A lone aspartate sat in a loop near the end of the target's chain, the only acidic side chain in a site made largely of leucines and other uncharged residues. The target was a surface antigen-like protein from Emiliania huxleyi, possibly just one domain of it, and the binder was an 86-residue minibinder.

Target sequence: VPDGVIALEGNAFRDCSALTAVTLPDSLTKIGGSAFSGCSALTAVTLPDSLTKIGGGAFCGLTTVTLPDSLTSIGDQAFDGCDSLTAVTLPGSLTSIGRCAFYCCSALTAVTLPDSL

Starting binder: GPVIRFSPKLRRRLKRVVKEHPDAVRRVIRELRAAESAEDIRRAITNFLSTALGINAKNIGALLASLSEANIEALRDEFLRVLEEQ

Backbone model:
């Protein structure tokens, strides 16, 4: 993704099933809905510290994720189908989380709850 | 097995509630021990966190609904441990 981009559009990398890695610019504040939907080979991504919003249905293949301290919003089904994701720490900045955000996260065994919601 | 953790800040707030609102704490402990389903657990915790700590009920409800029943059972266990720990 080019430097200076502030938001990924909805569906930006939808169904890029061969995508194994992506570099997100430090300017990025928003990942649009379904941006990495169908990216089943994308098992990890470095989320930039400027990111405030993860759109609905954004990810499906992650095995790890580190949510940045700037994050305020997680959309509906944002991690739906991340069936190998084992742990998540919800940051204290989070003020909104959508329905079914972790639906079908069948391997999820460690969750750290914030005090902010 | 599942491990639910509370952020350090949330843990501190829960300990304050134990001291300041013992009746509310006793009520939620009773509800969690009597719960027969994951949905009973979700409801008890949502109501407690929203009324005793002012956490937004819609947000915490959505989070808990997205977690597996096994995670919800682990949440009950950790909640009881923290609230009953002196």
């Amino acid at each position: 993704v080019p430097d200076g981009v502030i938001a990924l559009e909805g569906n930006a990398f939808r169904d890029c099933s061969a995508l194994t890695a992506v570099t997100l610019p430090d300017s990025l504040t928003k990942i649009g809905g379904s941006a990495f939907s169908g990216c089943s080979a994308l098992t990890a991504v470095t989320l930039p510290d400027s990111l405030t919003k993860i759109g609905g249905g954004a990810f499906c293949g992650l095995t790890t994720v580190t949510l940045p301290d700037s994050l305020t919003s997680i959309g509906d089904q944002a991690f739906d189908g991340c069936d190998s994701l084992t742990a998540v720490t919800l940051p204290g900045s989070l003020t909104s989380i959508g329905r079914c955000a972790f639906y079908c996260c069948s391997a999820l065994t460690a969750v750290t709850l914030p005090d902010s919601l | 097995g599942p491990v639910i953790r509370f952020s350090p800040k949330l843990r501190r707030r829960l300990k304050r509630v134990v001291k300041e609102h013992p009746d509310a704490v006793r009520r939620v402990i009773r509800e969690l021990r009597a719960a027969e389903s994951a949905e009973d657990i979700r409801r008890a915790i949502t109501n407690f966190l929203s009324t005793a700590l002012g956490i937004n009920a819609k947000n915490i409800g959505a989070l808990l609904a997205s977690l597996s029943e096994a995670n919800i059972e682990a949440l009950r266990d950790e909640f009881l441990r923290v609230l009953e720990e002196q």

Every structure here was computed, and every effect comes from a prediction of the interface, not a measurement.

In the starting design, the first baseline, the binder's first strand paired with the target's strand at Val111 and Leu113. Its first helix met that aspartate, the target's Asp115, and its fourth helix lay across the target's Leu90, Ile97 and Phe102. All mutations below were in the binder.

The first step, Phe6Trp, was predicted to leave the binder far less able to bind. Phe6, in the binder's strand, had rested against the target's Leu113, and with tryptophan the complex had no reliable arrangement. The larger double ring may not have fitted.

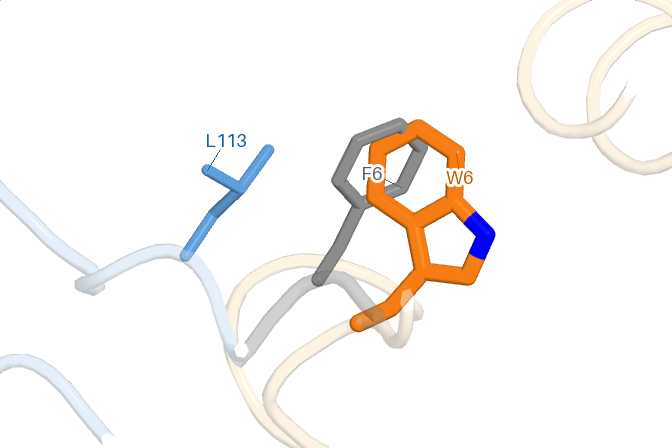
Phe6Trp beside the target's Leu113, with the old side chain gray, the new one orange and the target blue. Here and below, any dashes link polar atoms that lie close in one sampled model; a bond that most other predictions lack is treated as absent in the text.

Next came Pro2Ser, Phe6Met, Lys9His and Ile55Val, and the predicted call was sharply reduced binding. Pro2 had only grazed the target's Thr109, but the other three had leaned on its Leu113, Asp115 and Leu117, respectively. No dependable complex emerged, and the blame could not be divided.

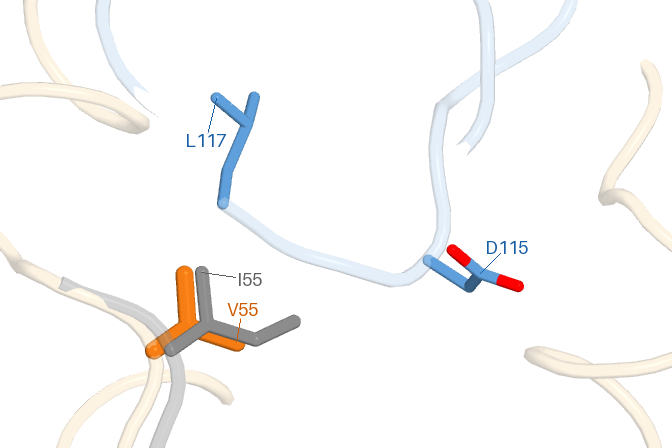
Ile55Val with the target's Asp115 and Leu117.

When Asn59Val and Leu63Ile were modeled together, the complex was greatly destabilized. On the fourth helix, Asn59 had hydrogen bonded to the backbone of the target's Thr95, while Leu63 nestled against its Leu90, Ile97 and Phe102. Valine cannot make that side-chain bond, and both replacements branch close to the backbone, which can be awkward in a helix. Either might explain why the binder found no settled position.

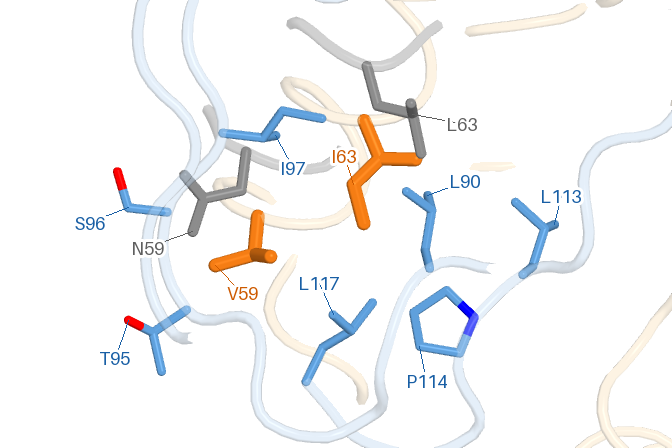
Asn59Val and Leu63Ile among target residues including Leu90, Thr95 and Ile97.

Predicted binding after Val3Ala remained comparable, and the baseline stayed. This strand position hydrogen bonded to the target's Thr109 and Val111 through its backbone, which alanine did equally well.

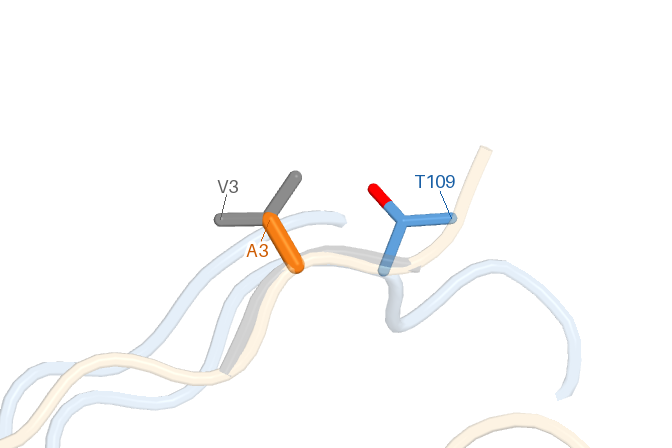
Val3Ala beside the target's Thr109.

The Phe6Tyr variant was expected to be much less able to bind. One added hydroxyl turned a ring seated on the target's Leu113 into a complex that could not be placed with confidence. Together with tryptophan, this suggested a snug, nonpolar space with little tolerance for extra bulk.

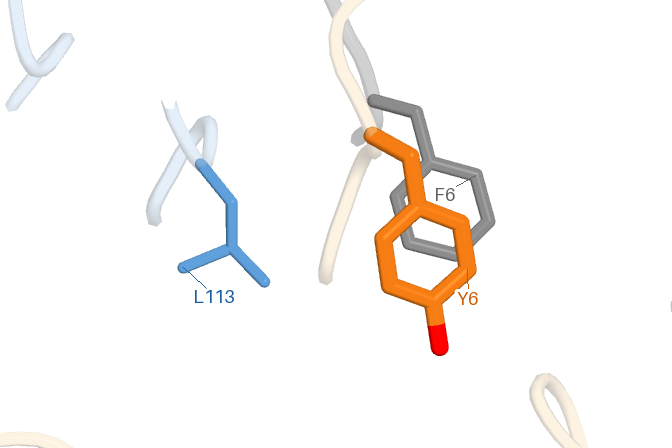
Phe6Tyr next to the target's Leu113.

For Arg5Met with Lys9Leu, the predicted call was essentially no change. Met5 kept the backbone bonds to the target's Val111 and Leu113 but gave up arginine's contact with Thr112. Leu9 still touched the target's Asp115, and the binder's Ile60 picked up the target's Leu117. Neither mutation was kept.

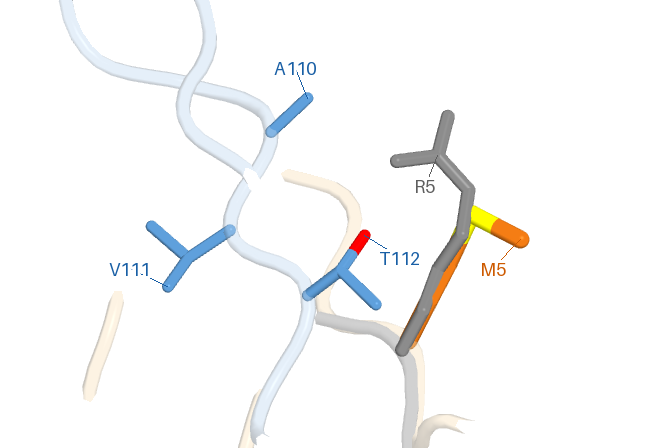
Arg5Met across from the target's Ala110, Val111 and Thr112.

When Lys9Arg and Ile55Met were modeled, the complex was strongly stabilized, and the pair entered the baseline. Lysine had simply rested against the target's Asp115, whereas Arg9 added a salt bridge. In a binder loop, the longer Met55 kept the target's Leu117 and reached Asp115 too. The fourth helix also gained contacts: Asn59 bonded to the backbone of the target's Ile97, Ile60 met Leu117, and Leu67 met Phe102. Greater reach plausibly helped, though neither mutation was tested alone.

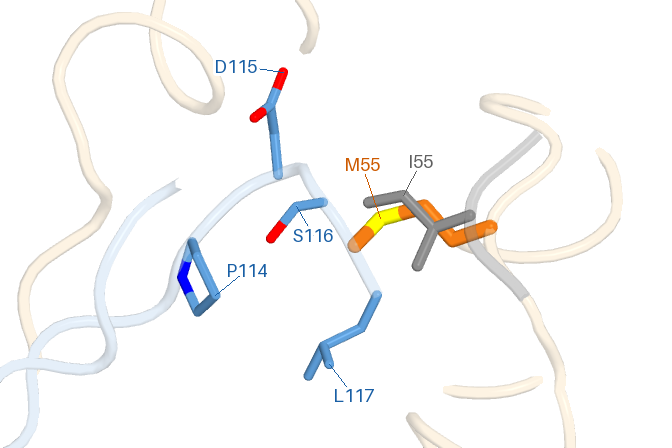
Ile55Met along the target's Pro114, Asp115, Ser116 and Leu117.

Predicted binding after Ala62Asn improved, and this mutation was carried forward too. Alanine, on the fourth helix, had hardly reached the target loop from Ile97 to Cys100. Asparagine lay against Ile97, Gly98 and Arg99 and hydrogen bonded to the Ile97 backbone. Giving that backbone a polar partner apparently outweighed the binder's Leu67 losing touch with the target's Phe102.

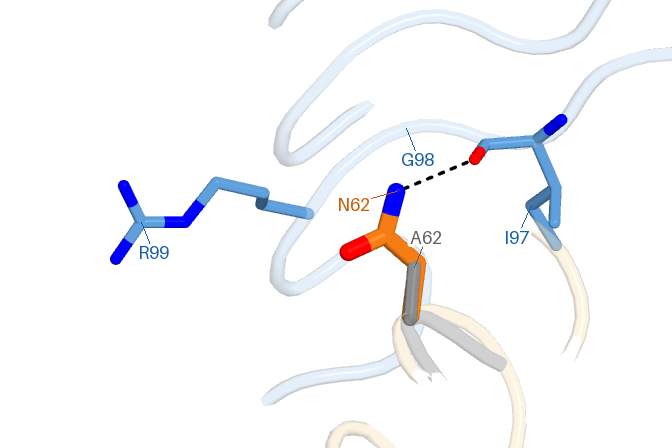
Ala62Asn facing the target's Ile97, Gly98 and Arg99.

Leu10Tyr with Asn59Gly was predicted to leave the binder far less able to bind. Leu10, on the first helix, had fitted against the target's Leu113, Pro114 and Asp115, and Asn59 had bonded to the backbone of its Thr95 and Ile97. No credible complex formed, perhaps because tyrosine crowded one spot or glycine emptied the other.

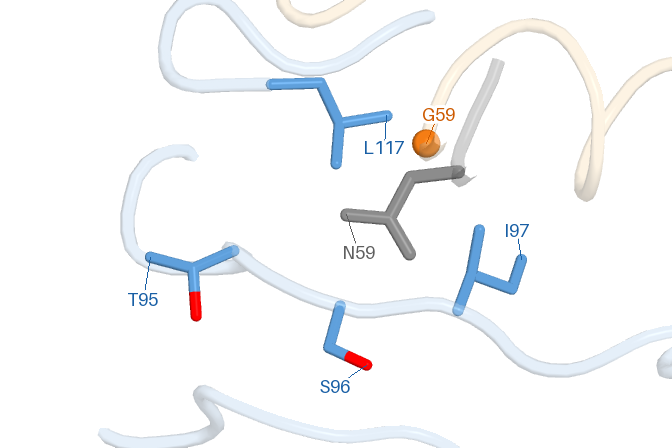
Asn59Gly near the target's Thr95, Ser96, Ile97 and Leu117.

Val3Met and Asn62His followed, with a predicted call of about the same binding, so the baseline stood. Met3 preserved the strand pairing. Histidine, which can also donate a hydrogen bond, reproduced asparagine's contacts with the target's Ile97 through Arg99, and the binder's Leu67 returned to the target's Phe102.

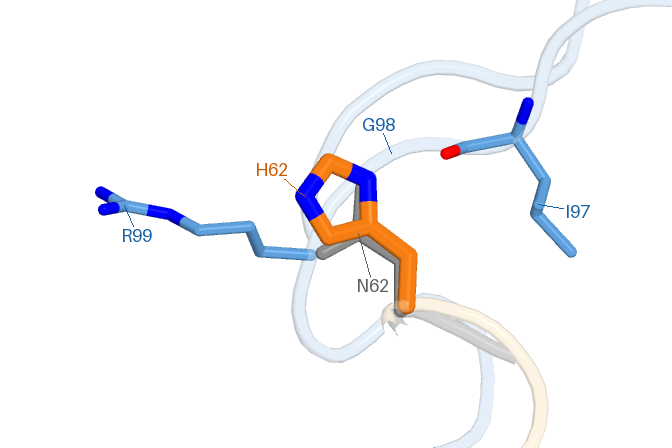
Asn62His facing the target's Ile97, Gly98 and Arg99.

When Pro2Tyr, Val3Pro, Leu10Phe and Leu75Met were modeled, the complex was severely destabilized and had no trustworthy geometry. Pro2 and Leu75 had been marginal contacts, leaving two likelier suspects. Proline at position 3 lacks the backbone NH used in strand pairing, and phenylalanine put a ring where Leu10 had met the target's Leu113 and Pro114.

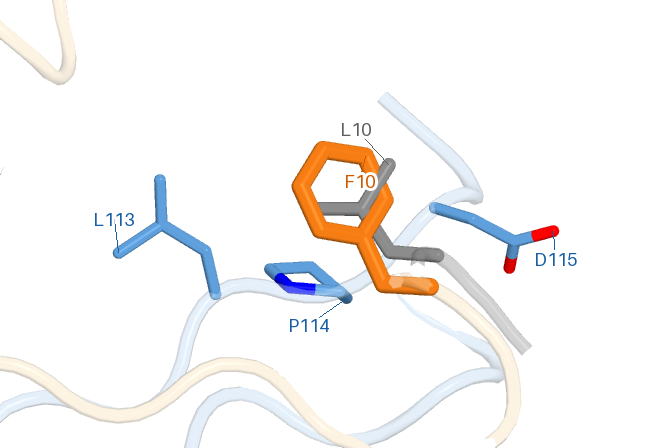
Leu10Phe, laid onto the baseline's pose, with the target's Leu113, Pro114 and Asp115.

Computed binding after Val3Ser remained comparable, leaving the baseline as it was. Even a small polar residue kept the backbone bonds to the target's Thr109 and Val111, so the side chain seemed to matter little.

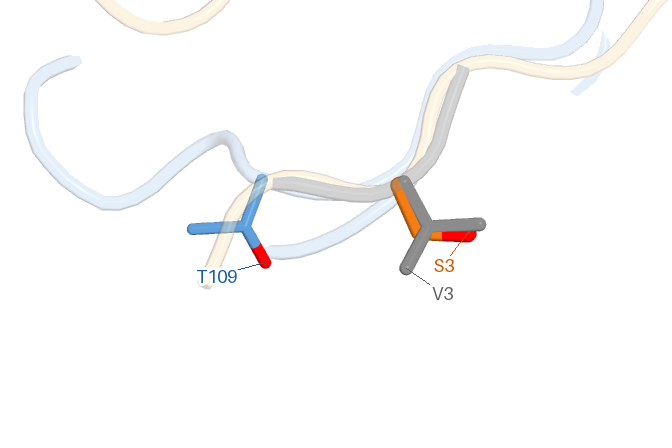
Val3Ser beside the target's Thr109.

The Gly1Ile and Arg13Ala variant was expected to be less able to bind. Arg13, on the first helix, had held the target's Asp115 by a salt bridge and a hydrogen bond to its backbone. Alanine made no lasting contact, while Ile1 merely brushed the target's Thr109. Losing the arginine was the likelier cause.

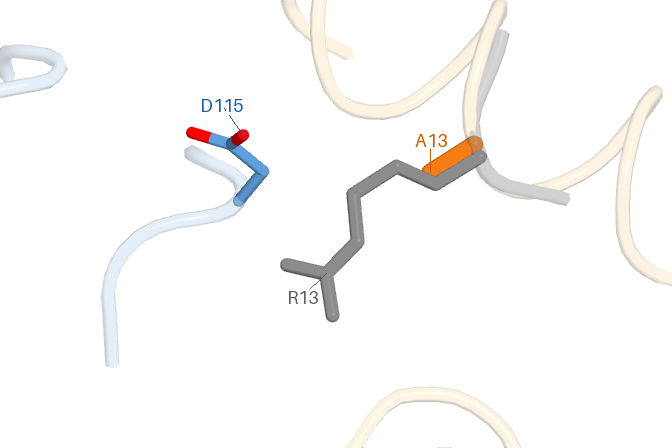
Arg13Ala opposite the target's Asp115.

Then came Val3Ser, Leu49Met, Asn56Ser and Asn71Leu. The predicted call was enhanced binding, and all four joined the baseline. Ser3 and Ser56 kept their backbone bonds, the latter to the target's Leu117, and position 49 still made no steady contact. On the fifth helix, Leu71 traded asparagine's hydrogen bond to the target's Leu108 backbone for packing against Leu108, Thr109 and Val111. Meanwhile, the binder's Ile4 shifted from the target's Val111 toward Leu113, and Ser66 left Ala101. Covering nonpolar surface with leucine was a plausible source of the gain, but it was not isolated.

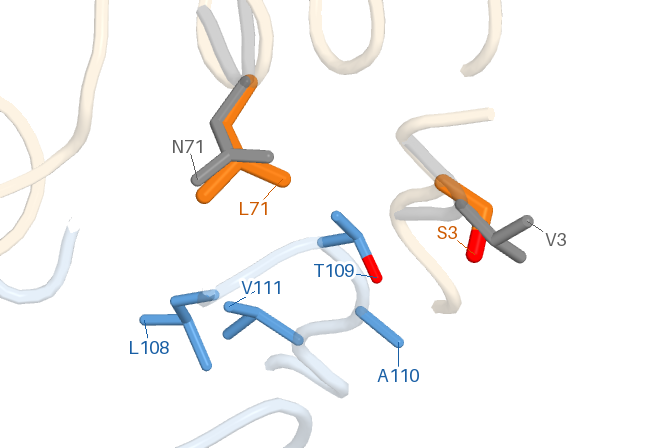
Val3Ser and Asn71Leu along the target's Leu108, Thr109, Ala110 and Val111.

When Ser3Gly, Leu10Phe, Asn59Phe and Asn62Gln were modeled, the complex was heavily destabilized, with no convincing fit. Glycine may have loosened the strand, and phenylalanine added bulk at positions 10 and 59. Both asparagines that had bonded to the target's Ile97 backbone were replaced as well, so no single cause stood out.

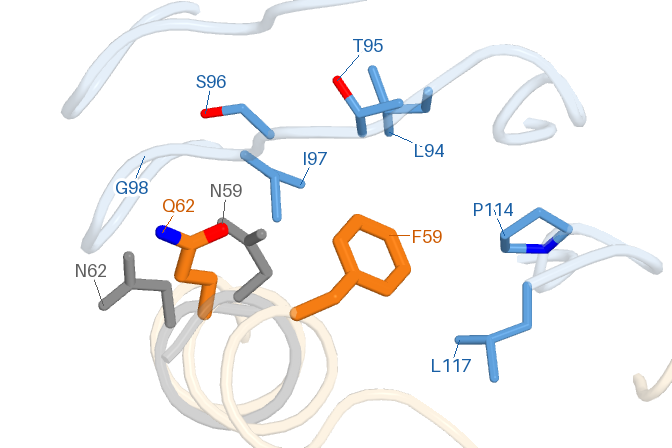
Asn59Phe and Asn62Gln near target residues including Thr95, Ser96, Ile97 and Gly98.

Predicted binding after Arg9Tyr and Leu63Ile deteriorated sharply. Tyr9 still touched the target's Asp115 but carried no positive charge, and the binder's Arg13 lost its salt bridge there. Ile63 kept the target's Leu90 and Ile97 but exchanged Phe102 for Leu117, and neighboring contacts shuffled. Weaker charge pairing, altered packing or both could have been responsible.

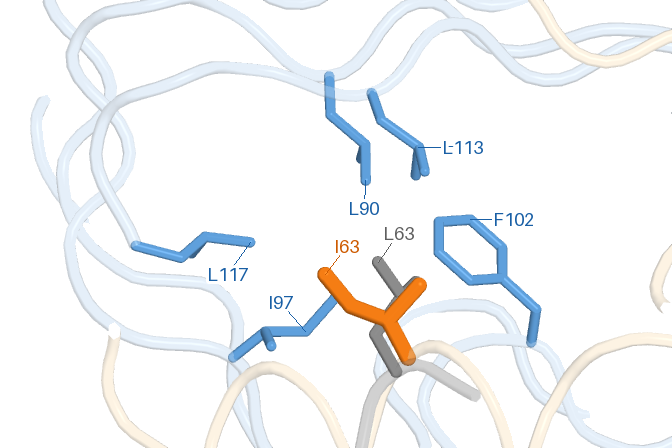
Leu63Ile among the target's Leu90, Ile97, Phe102, Leu113 and Leu117.

The best design therefore carried Val3Ser, Lys9Arg, Leu49Met, Ile55Met, Asn56Ser, Ala62Asn and Asn71Leu. It had a confidently modeled interface and was predicted to bind far better than the start.

Final binder: GPSIRFSPRLRRRLKRVVKEHPDAVRRVIRELRAAESAEDIRRAITNFMSTALGMSAKNIGNLLASLSEALIEALRDEFLRVLEEQ

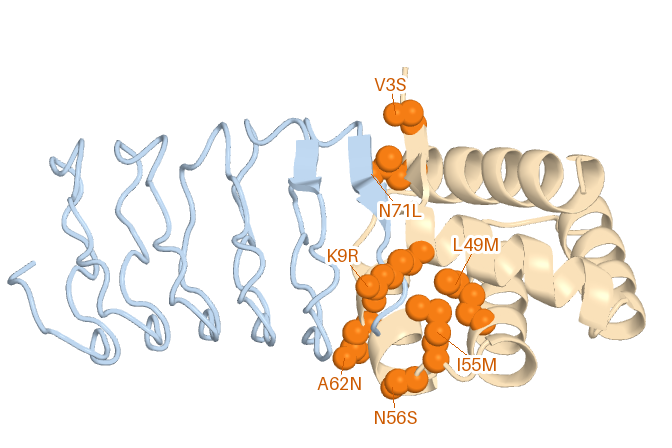
The final complex, with the target pale blue, the binder pale orange and side chains that differ from the start as orange spheres.

For this target, the predictions favored a binder strand, positions 3 to 7, paired by its backbone with the target's Thr109, Val111 and Leu113. Position 3 accepted valine, alanine, serine or methionine, but position 6 needed phenylalanine rather than tyrosine or tryptophan. Around the target's Asp115, the favored set was arginine at 9 and 13 with methionine at 55, although the Arg9 salt bridge did not persist in the final model. The backbone of the target's Thr95 and Ile97 suited hydrogen bond donors: asparagine at 59, and asparagine or histidine at 62. Leucines at 10, 63 and 71 covered the nonpolar patches.

The predictions argued against rings at 10, isoleucine at 63, proline or glycine at 3, and giving up Asn59 or Arg13, though each of those was tried only alongside other mutations.